Biochemist: Phenylalanine stands out at this site, recurring across the loops of our target, a LiaF domain-containing protein from Nonomuraea. The binder is a nanobody, numbered sequentially rather than by an antibody scheme.

Target: MSASRRPAAIERQVIHSKFSKVVRKGRWVASRHTALSAWFGALIIDLSDAVLPGREISIHADAMFSKVIVRVPENAQVVDEGSSLFGKRNVTAGSTGDGPLIRVLGTSRFSKVIVTRGKDDWNLH

Starting nanobody: DVQLQESGGGLVQAGGSLRLSCAASGSGDKILMAGWWRQAPGKEREFVARIDDDGDSELADSVKGRFTISIDSAENTLALQMNRLKPEDTAVYYCFAILDGAYWGQGTQVTVSS

Computed backbone of the complex, before any changes:
């Protein structure tokens, strides 16, 4: 692997949604470590077309009365280390190929956290 | 300007039922997640139920088995069916919904008499 640039935003990023809906999709540049912070809001993070900074990234999702959706590449390896309190996590763990390793962490309360593969039709979510 | 309008509150005897409704208007976005919170006199607003657009729901322990929450994503409405009501359920009930932002209703009074 050739590592030529490591700006601070590429290593770590915090994405907030407070009483709002925040969407990241398309060919955006993802960070190695991303903290998602949702407070009475929605965060939709689509990594399926994103520019990934390496073969291993982490998503730390903390949510309060929020909906968090993370879409990963179809071939991603997903490890779920997150937890919920009075909420639900639907995380597609495991591997369907030798794609990037995506580690999901964090806690959610009164929230729905979804990690799914590929792209769903926009009309379903 | 999104508005949430609650309806269905009122006075009911203990053991009875009410159905609350909440309709979102003024946005082209669908509800992503919604719920009900309640506030009794002298108390903080407390969680009652949530539901998302996939139909997954959670209810507070104090209302499990008695309340059911549902959502109609096509109509941008949600409902709270409240069965076997107790005097302790007396409160103002607020709907909350996340669409293109987050919005609260103005509240509807539920009073449960002995």
């Amino acid at each position: 692997m050739s590592a030529s640039r490591r700006p601070a935003a590429i290593e770590r990023q915090v994405i907030h949604s407070k009483f709002s809906k925040v969407v990241r999709k398309g060919r955006w540049v993802a960070s190695r470590h991303t903290a998602l912070s949702a407070w009475f809001g929605a965060l939709i993070i689509d990594l399926s077309d994103a520019v990934l900074p390496g073969r291993e990234i982490s998503i730390h999702a903390d949510a309060m009365f929020s909906k968090v959706i993370v879409r990963v590449p179809e071939n991603a390896q997903v490890v779920d280390e997150g937890s919920s309190l009075f909420g639900k996590r639907n995380v597609t763990a495991g591997s369907t190929g030798d794609g990037p390793l995506i580690r999901v962490l964090g806690t959610s309360r009164f929230s729905k956290v979804i990690v799914t593969r590929g792209k769903d039709d926009w009309n379903l979510h | 300007d999104v508005q949430l309008q609650e309806s269905g509150g009122g006075l009911v005897q203990a053991g009875g039922s009410l159905r609350l409704s909440c309709a979102a208007s003024g946005s082209g976005d669908k509800i992503l997640m919604a719920g009900w919170w309640r506030q009794a006199p002298g108390k903080e607003r407390e969680f009652v139920a949530r539901i998302d657009d996939d139909g997954d729901s959670e209810l507070a322990d104090s209302v499990k088995g008695r309340f059911t929450i549902s959502i109609d994503s096509a109509e941008n409405t949600l409902a709270l069916q409240m069965n076997r009501l107790k005097p302790e359920d007396t409160a103002v009930y607020y709907c909350f919904a996340i669409l293109d932002g987050a919005y609260w209703g103005q509240g509807t009074q539920v009073t449960v008499s002995s």

Structural biologist: The structures and binding effects we discuss are all computed, not measured. Each trial is compared with the baseline, the best design so far.

Biochemist: Binder Leu32 rests against target Lys21, and binder Glu58 against target Phe86. If we make L32Q/E58R, do we lose affinity?

Structural biologist: Yes, predicted affinity falls sharply, and no reliable pose emerges. Arginine may be unwelcome near so many target lysines, but either mutation could be responsible.

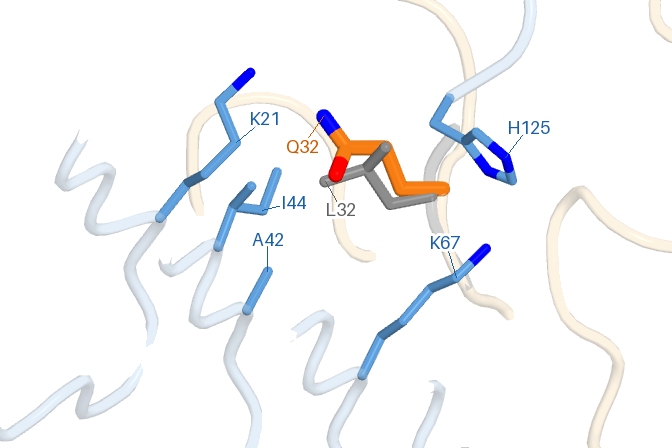
L32Q is overlaid on the baseline pose near target Lys21 and Lys67, with the old side chain gray, the new orange and the target blue. In every panel, a dashed line is a polar contact in that particular model; only those that persist from model to model count as bonds in the text.

Biochemist: In CDR3, Asp100 grazes target Ser20 and Lys21, and Gly101 grazes Phe19 and Ser20. Is D100F/G101N an improvement?

Structural biologist: No, it's a predicted step backward. Phe100 gains a backbone hydrogen bond with target Lys21, while Asn101 makes little contact. Elsewhere, binder Met33 leaves target Phe65, and binder Asp52 and Asp54 lose salt bridges to target Lys67, perhaps outweighing the gain.

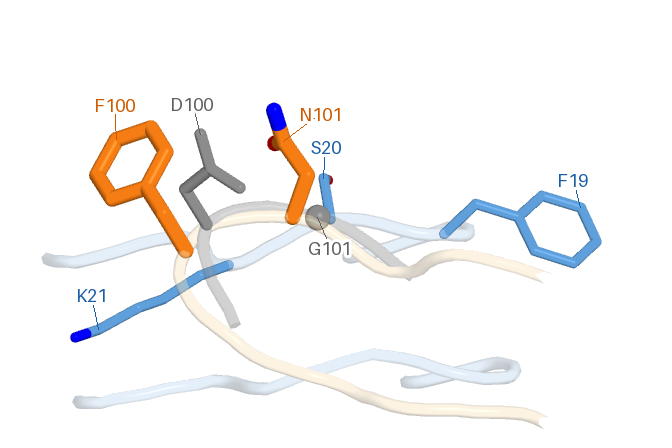
D100F/G101N is shown beside target Phe19, Ser20 and Lys21.

Biochemist: Glu58 in CDR2 leans on target Phe86, and Leu99 in CDR3 brushes Lys21. With only E58T/L99I changed, would binding remain the same?

Structural biologist: No, it is predicted to increase, making this the baseline. Thr58 packs against target Phe86 and hydrogen-bonds to its backbone, while Ile99 stays peripheral. That bond may help, though neither mutation is isolated. The gain comes despite losing two salt bridges to target Lys67 and binder Arg50's hydrogen bond to target Ser111.

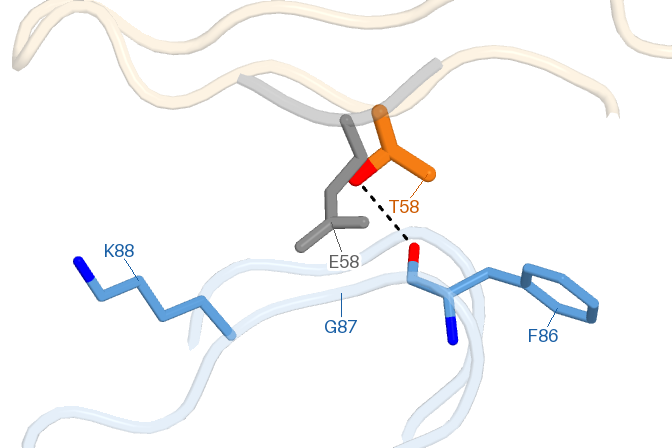
E58T is shown with target Phe86, Gly87 and Lys88.

Biochemist: Binder Asp52 pairs with target Lys112, Asp100 skims target Lys21, and Ala102 meets target Phe19 through packing and a backbone hydrogen bond. With D52I/D100N/A102G, does the binder hold on any differently?

Structural biologist: Yes, it loses much of its modelled hold, with no dependable pose. Removing a salt bridge and loosening the CDR3 backbone could both contribute.

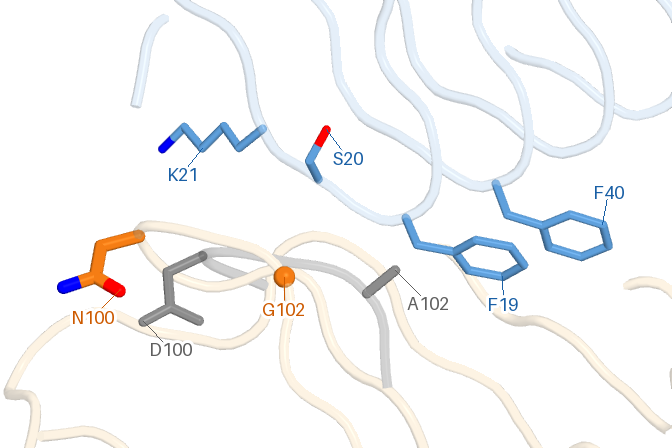
D100N/A102G is shown near target Phe19, Lys21 and Phe40.

Biochemist: Take just Asp100 and Ala102, at target Lys21 and Phe19. Does D100W/A102N cost affinity?

Structural biologist: Yes, computed affinity drops steeply, and the binder's placement is uncertain. Polar asparagine may suit the target's Phe19 ring poorly, or tryptophan may be too bulky.

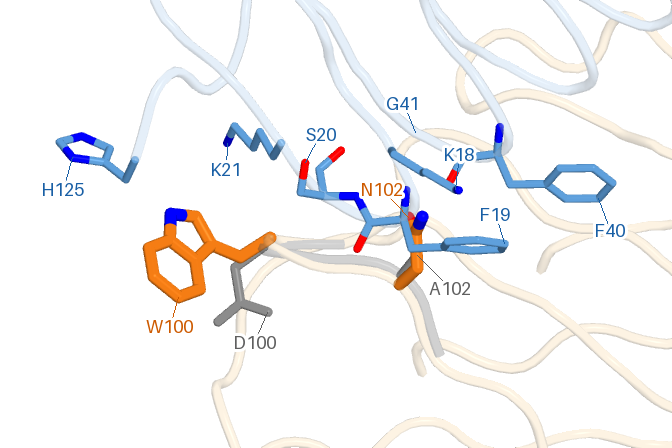
D100W/A102N is overlaid on the baseline pose near target Phe19, Ser20 and Lys21.

Biochemist: Met33 in CDR1 contacts target Phe65 and Ser66, and Arg50 in CDR2 lies against Phe65 and Phe110. Does M33S/R50H improve on the baseline?

Structural biologist: No, predicted binding is weaker. Ser33 hardly reaches target Phe65, and His50 sits against Phe40 and Phe65. The pose shifts, separating binder Phe47 from target Phe110 and breaking binder Thr58's hydrogen bond. The shorter pair probably fits this aromatic surface differently.

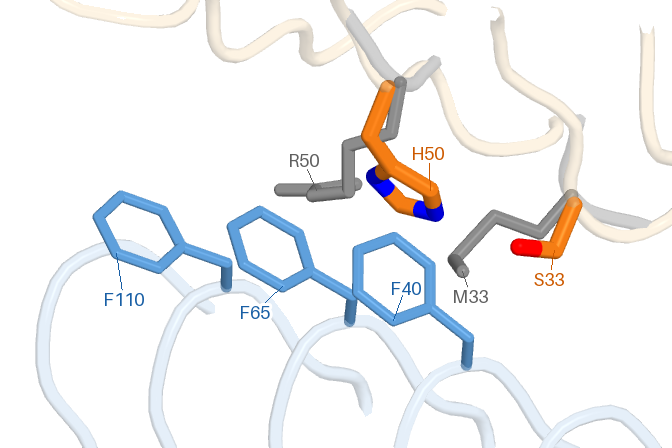
M33S/R50H is shown with target Phe40, Phe65 and Phe110, the old binder overlaid on the new pose.

Biochemist: Back in CDR1, Leu32 touches target Lys21. If L32E were the only difference, would binding stay the same?

Structural biologist: No, it is expected to decrease greatly, with no convincing pose. A nearby lysine doesn't guarantee a useful salt bridge. Both polar replacements tried here fare badly, suggesting that leucine supplies nonpolar packing against the lysine's carbon chain.

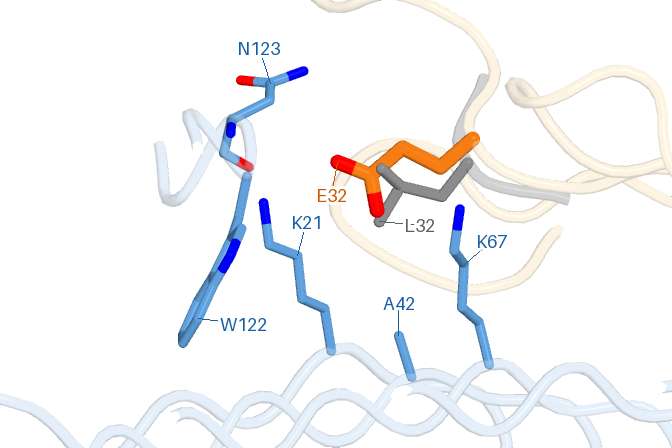
L32E is overlaid on the baseline pose near target Lys21, Ala42 and Lys67.

Biochemist: Asp52 in CDR2 both packs against target Lys112 and pairs with its charge. Does D52E change the binder's hold?

Structural biologist: Yes, the predicted hold is far weaker. Glu52 still touches target Lys112, but its salt bridge goes to Lys67, and binder Thr58 loses its hydrogen bond. With charge unchanged, side-chain length seems to matter.

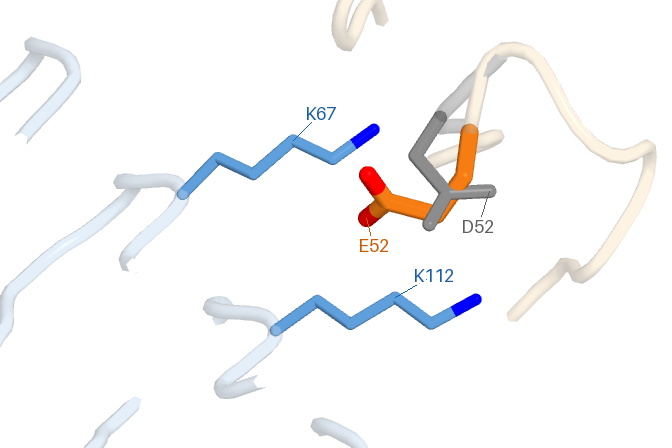
D52E is shown with target Lys67 and Lys112.

Biochemist: Phe96 in CDR3 nestles against target Phe40 and Phe65. If we make F96W, do we lose affinity?

Structural biologist: No, we gain predicted affinity, and Trp96 joins the baseline. It contacts the same two rings, and its larger indole plausibly covers them more fully. Binder Met33 and Ile98 also pick up target Ser111 and Phe40 respectively, while binder Arg50 leaves target Phe65.

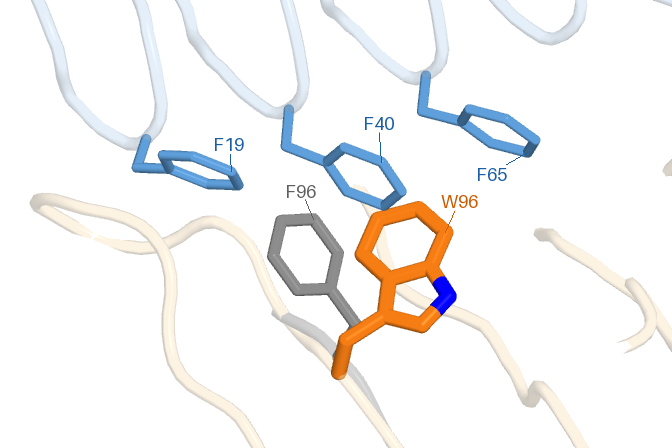
F96W is shown with target Phe19, Phe40 and Phe65.

Biochemist: Binder Asp56 bridges target Lys88 and Lys112, Ile99 brushes target Lys21, and Ala102 sits on target Phe19. Is D56N/I99F/A102L an improvement?

Structural biologist: No, it's a large step backward in the predictions, leaving no trustworthy pose. Neutralizing Asp56 probably sacrifices attraction to the lysines, and the larger side chains may crowd CDR3.

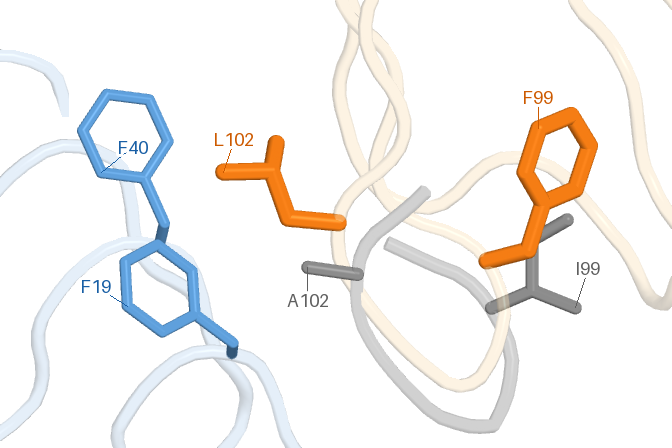
I99F/A102L is shown near target Phe19 and Phe40.

Biochemist: Binder Gly101 lightly touches target Phe19, Ser20 and Lys21. With G101V alone, would binding remain the same?

Structural biologist: No, modelled binding decreases. Val101 packs against target Ser20, and binder Asp100 gains a backbone hydrogen bond with target Lys21, so the contacts don't explain it. Perhaps the loop benefits from glycine's flexibility.

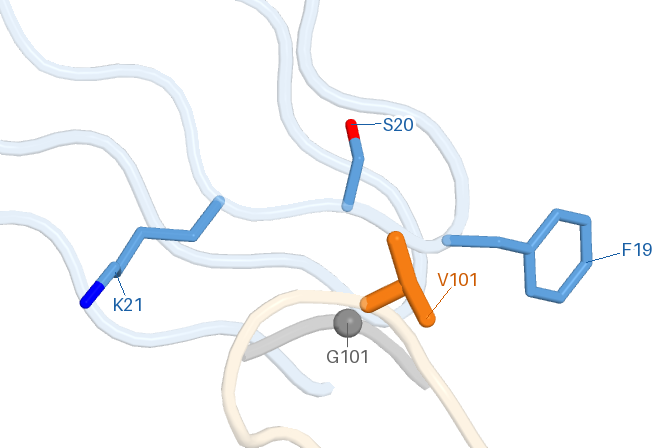
G101V is shown beside target Phe19, Ser20 and Lys21.

Biochemist: Binder Arg50 and Thr58 hydrogen-bond to the backbones of target Phe110 and Phe86 respectively and pack there, while Asp100 grazes target Lys21. With R50I/T58V/D100E, is the hold any different?

Structural biologist: Yes, it is predicted to hold better, and all three enter the baseline. Ile50 contacts target Phe65 and Phe110, Val58 contacts Phe86 and Phe110, and Glu100 remains marginal. Nonpolar packing may more than repay the lost hydrogen bonds. Binder Asp29 and Asp52 also gain salt bridges to target Lys21 and Lys67 respectively, and no single mutation can take the credit.

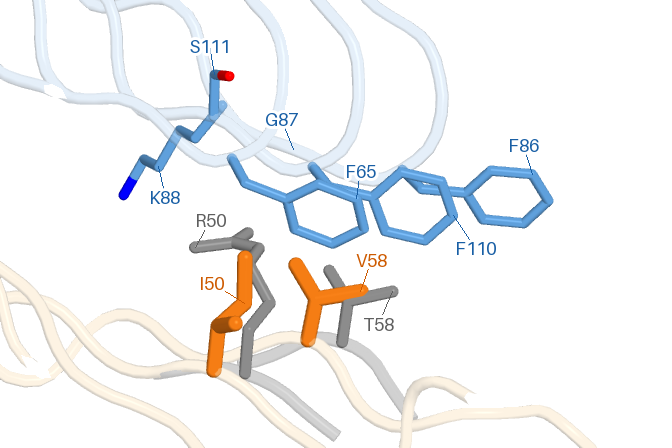
R50I/T58V is shown with target Phe65, Phe86 and Phe110.

Biochemist: Binder Ile50 now lies on target Phe65 and Phe110, and Asp56 pairs with target Lys88 and Lys112. Do we lose affinity with I50L/D56P?

Structural biologist: Yes, computed affinity falls. Leu50 keeps both ring contacts, but Pro56 scarcely reaches target Lys88. Losing Asp56's salt bridges is the likelier cause, and binder Asp29 and Asp54 each lose one too.

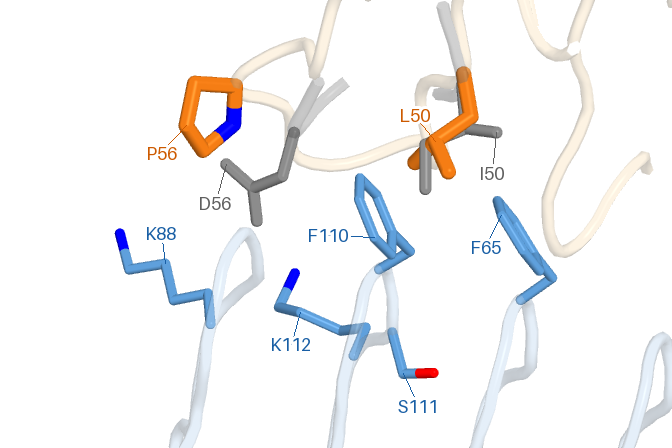
I50L/D56P is shown with target Phe65, Lys88, Phe110 and Lys112.

Biochemist: Binder Ile50 covers those same rings, and Ile98 in CDR3 meets target Phe40 and Gly41. Is I50S/I98L an improvement?

Structural biologist: No, it's a predicted setback. Ser50 makes no lasting contact, and Leu98 trades target Phe40 for Ala42. Salt bridges to target Lys21 and Lys67 are also lost. Reduced packing against the phenylalanines probably contributes.

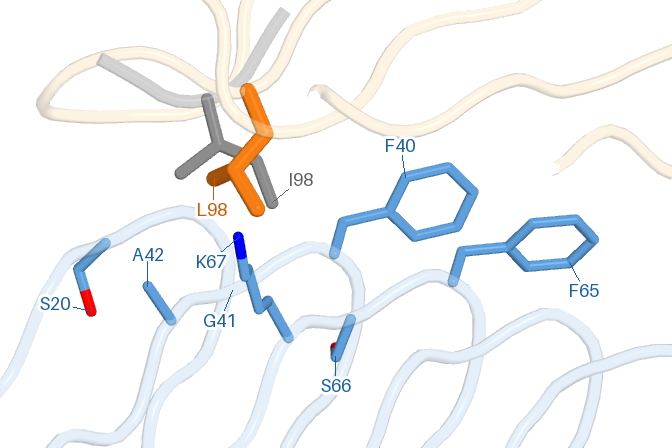
I98L is shown near target Phe40, Gly41 and Ala42.

Biochemist: Binder Asp53 pairs with target Lys67, and Trp96 presses against target Phe40 and Phe65. Would D53K/W96I leave binding unchanged?

Structural biologist: No, predicted binding decreases sharply, without a credible pose. Lys53 may repel the target lysine, while isoleucine offers the rings less surface than tryptophan.

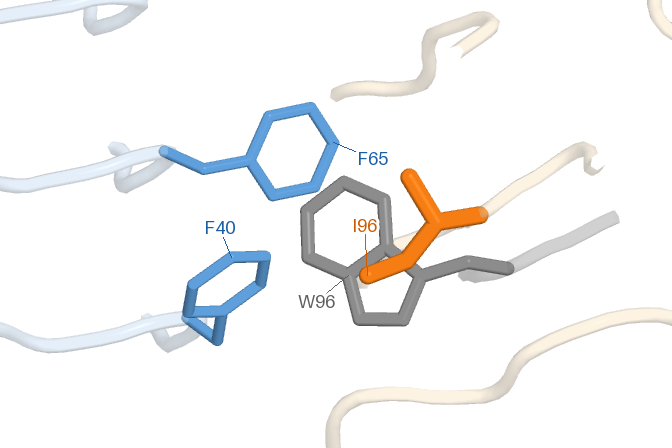
W96I is shown with target Phe40 and Phe65.

Biochemist: Binder Asp56 bridges target Lys88 and Lys112, Glu100 skims target Lys21, and Gly101 skims target Phe19 and Ser20. Does D56I/E100T/G101Y alter the hold?

Structural biologist: Yes, the expected hold is much weaker, and the pose is unresolved. Lost charge pairing and a bulky replacement for glycine are both plausible causes.

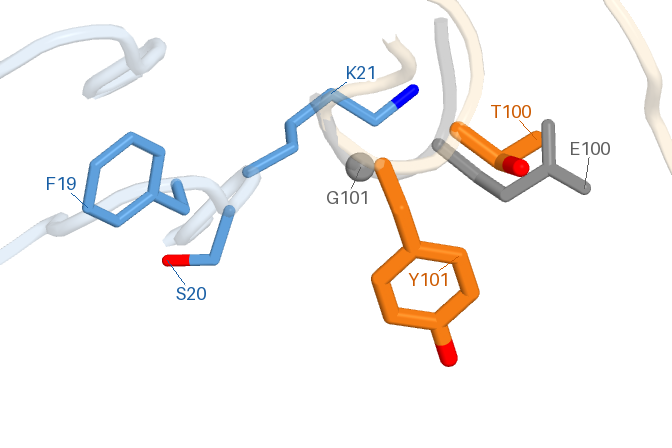
E100T/G101Y is overlaid on the baseline pose near target Phe19, Ser20 and Lys21.

Biochemist: Which design comes out best overall?

Structural biologist: The one carrying R50I/E58V/F96W/L99I/D100E. It is predicted to bind far better than the starting nanobody, with moderate confidence in its interface.

Final nanobody: DVQLQESGGGLVQAGGSLRLSCAASGSGDKILMAGWWRQAPGKEREFVAIIDDDGDSVLADSVKGRFTISIDSAENTLALQMNRLKPEDTAVYYCWAIIEGAYWGQGTQVTVSS

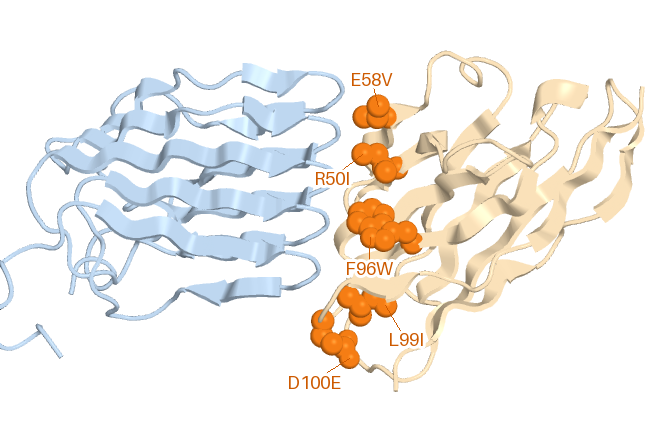
The whole final complex shows the target in pale blue and the binder in pale orange, with side chains that differ from the start as orange spheres.

Biochemist: So what does this target want from a binder?

Structural biologist: The predictions favor nonpolar cover for its phenylalanines and well-placed acids for its lysines. Binder Trp96 and framework Trp37 cover target Phe40 and Phe65, helped by binder Phe47, Ile98 and Trp104. Compact, branched Ile50 and Val58 extend that surface to target Phe110 and Phe86. In CDR2, Asp52, Asp53, Asp54 and Asp56 engage target Lys67, Lys88 and Lys112.

They also favor keeping binder Leu32 nonpolar and Gly101 small, and avoiding a longer acid at position 52. On the weaker evidence of combined mutations, keep binder Ala102 against target Phe19, and avoid removing CDR2's aspartates or putting small polar residues against the rings.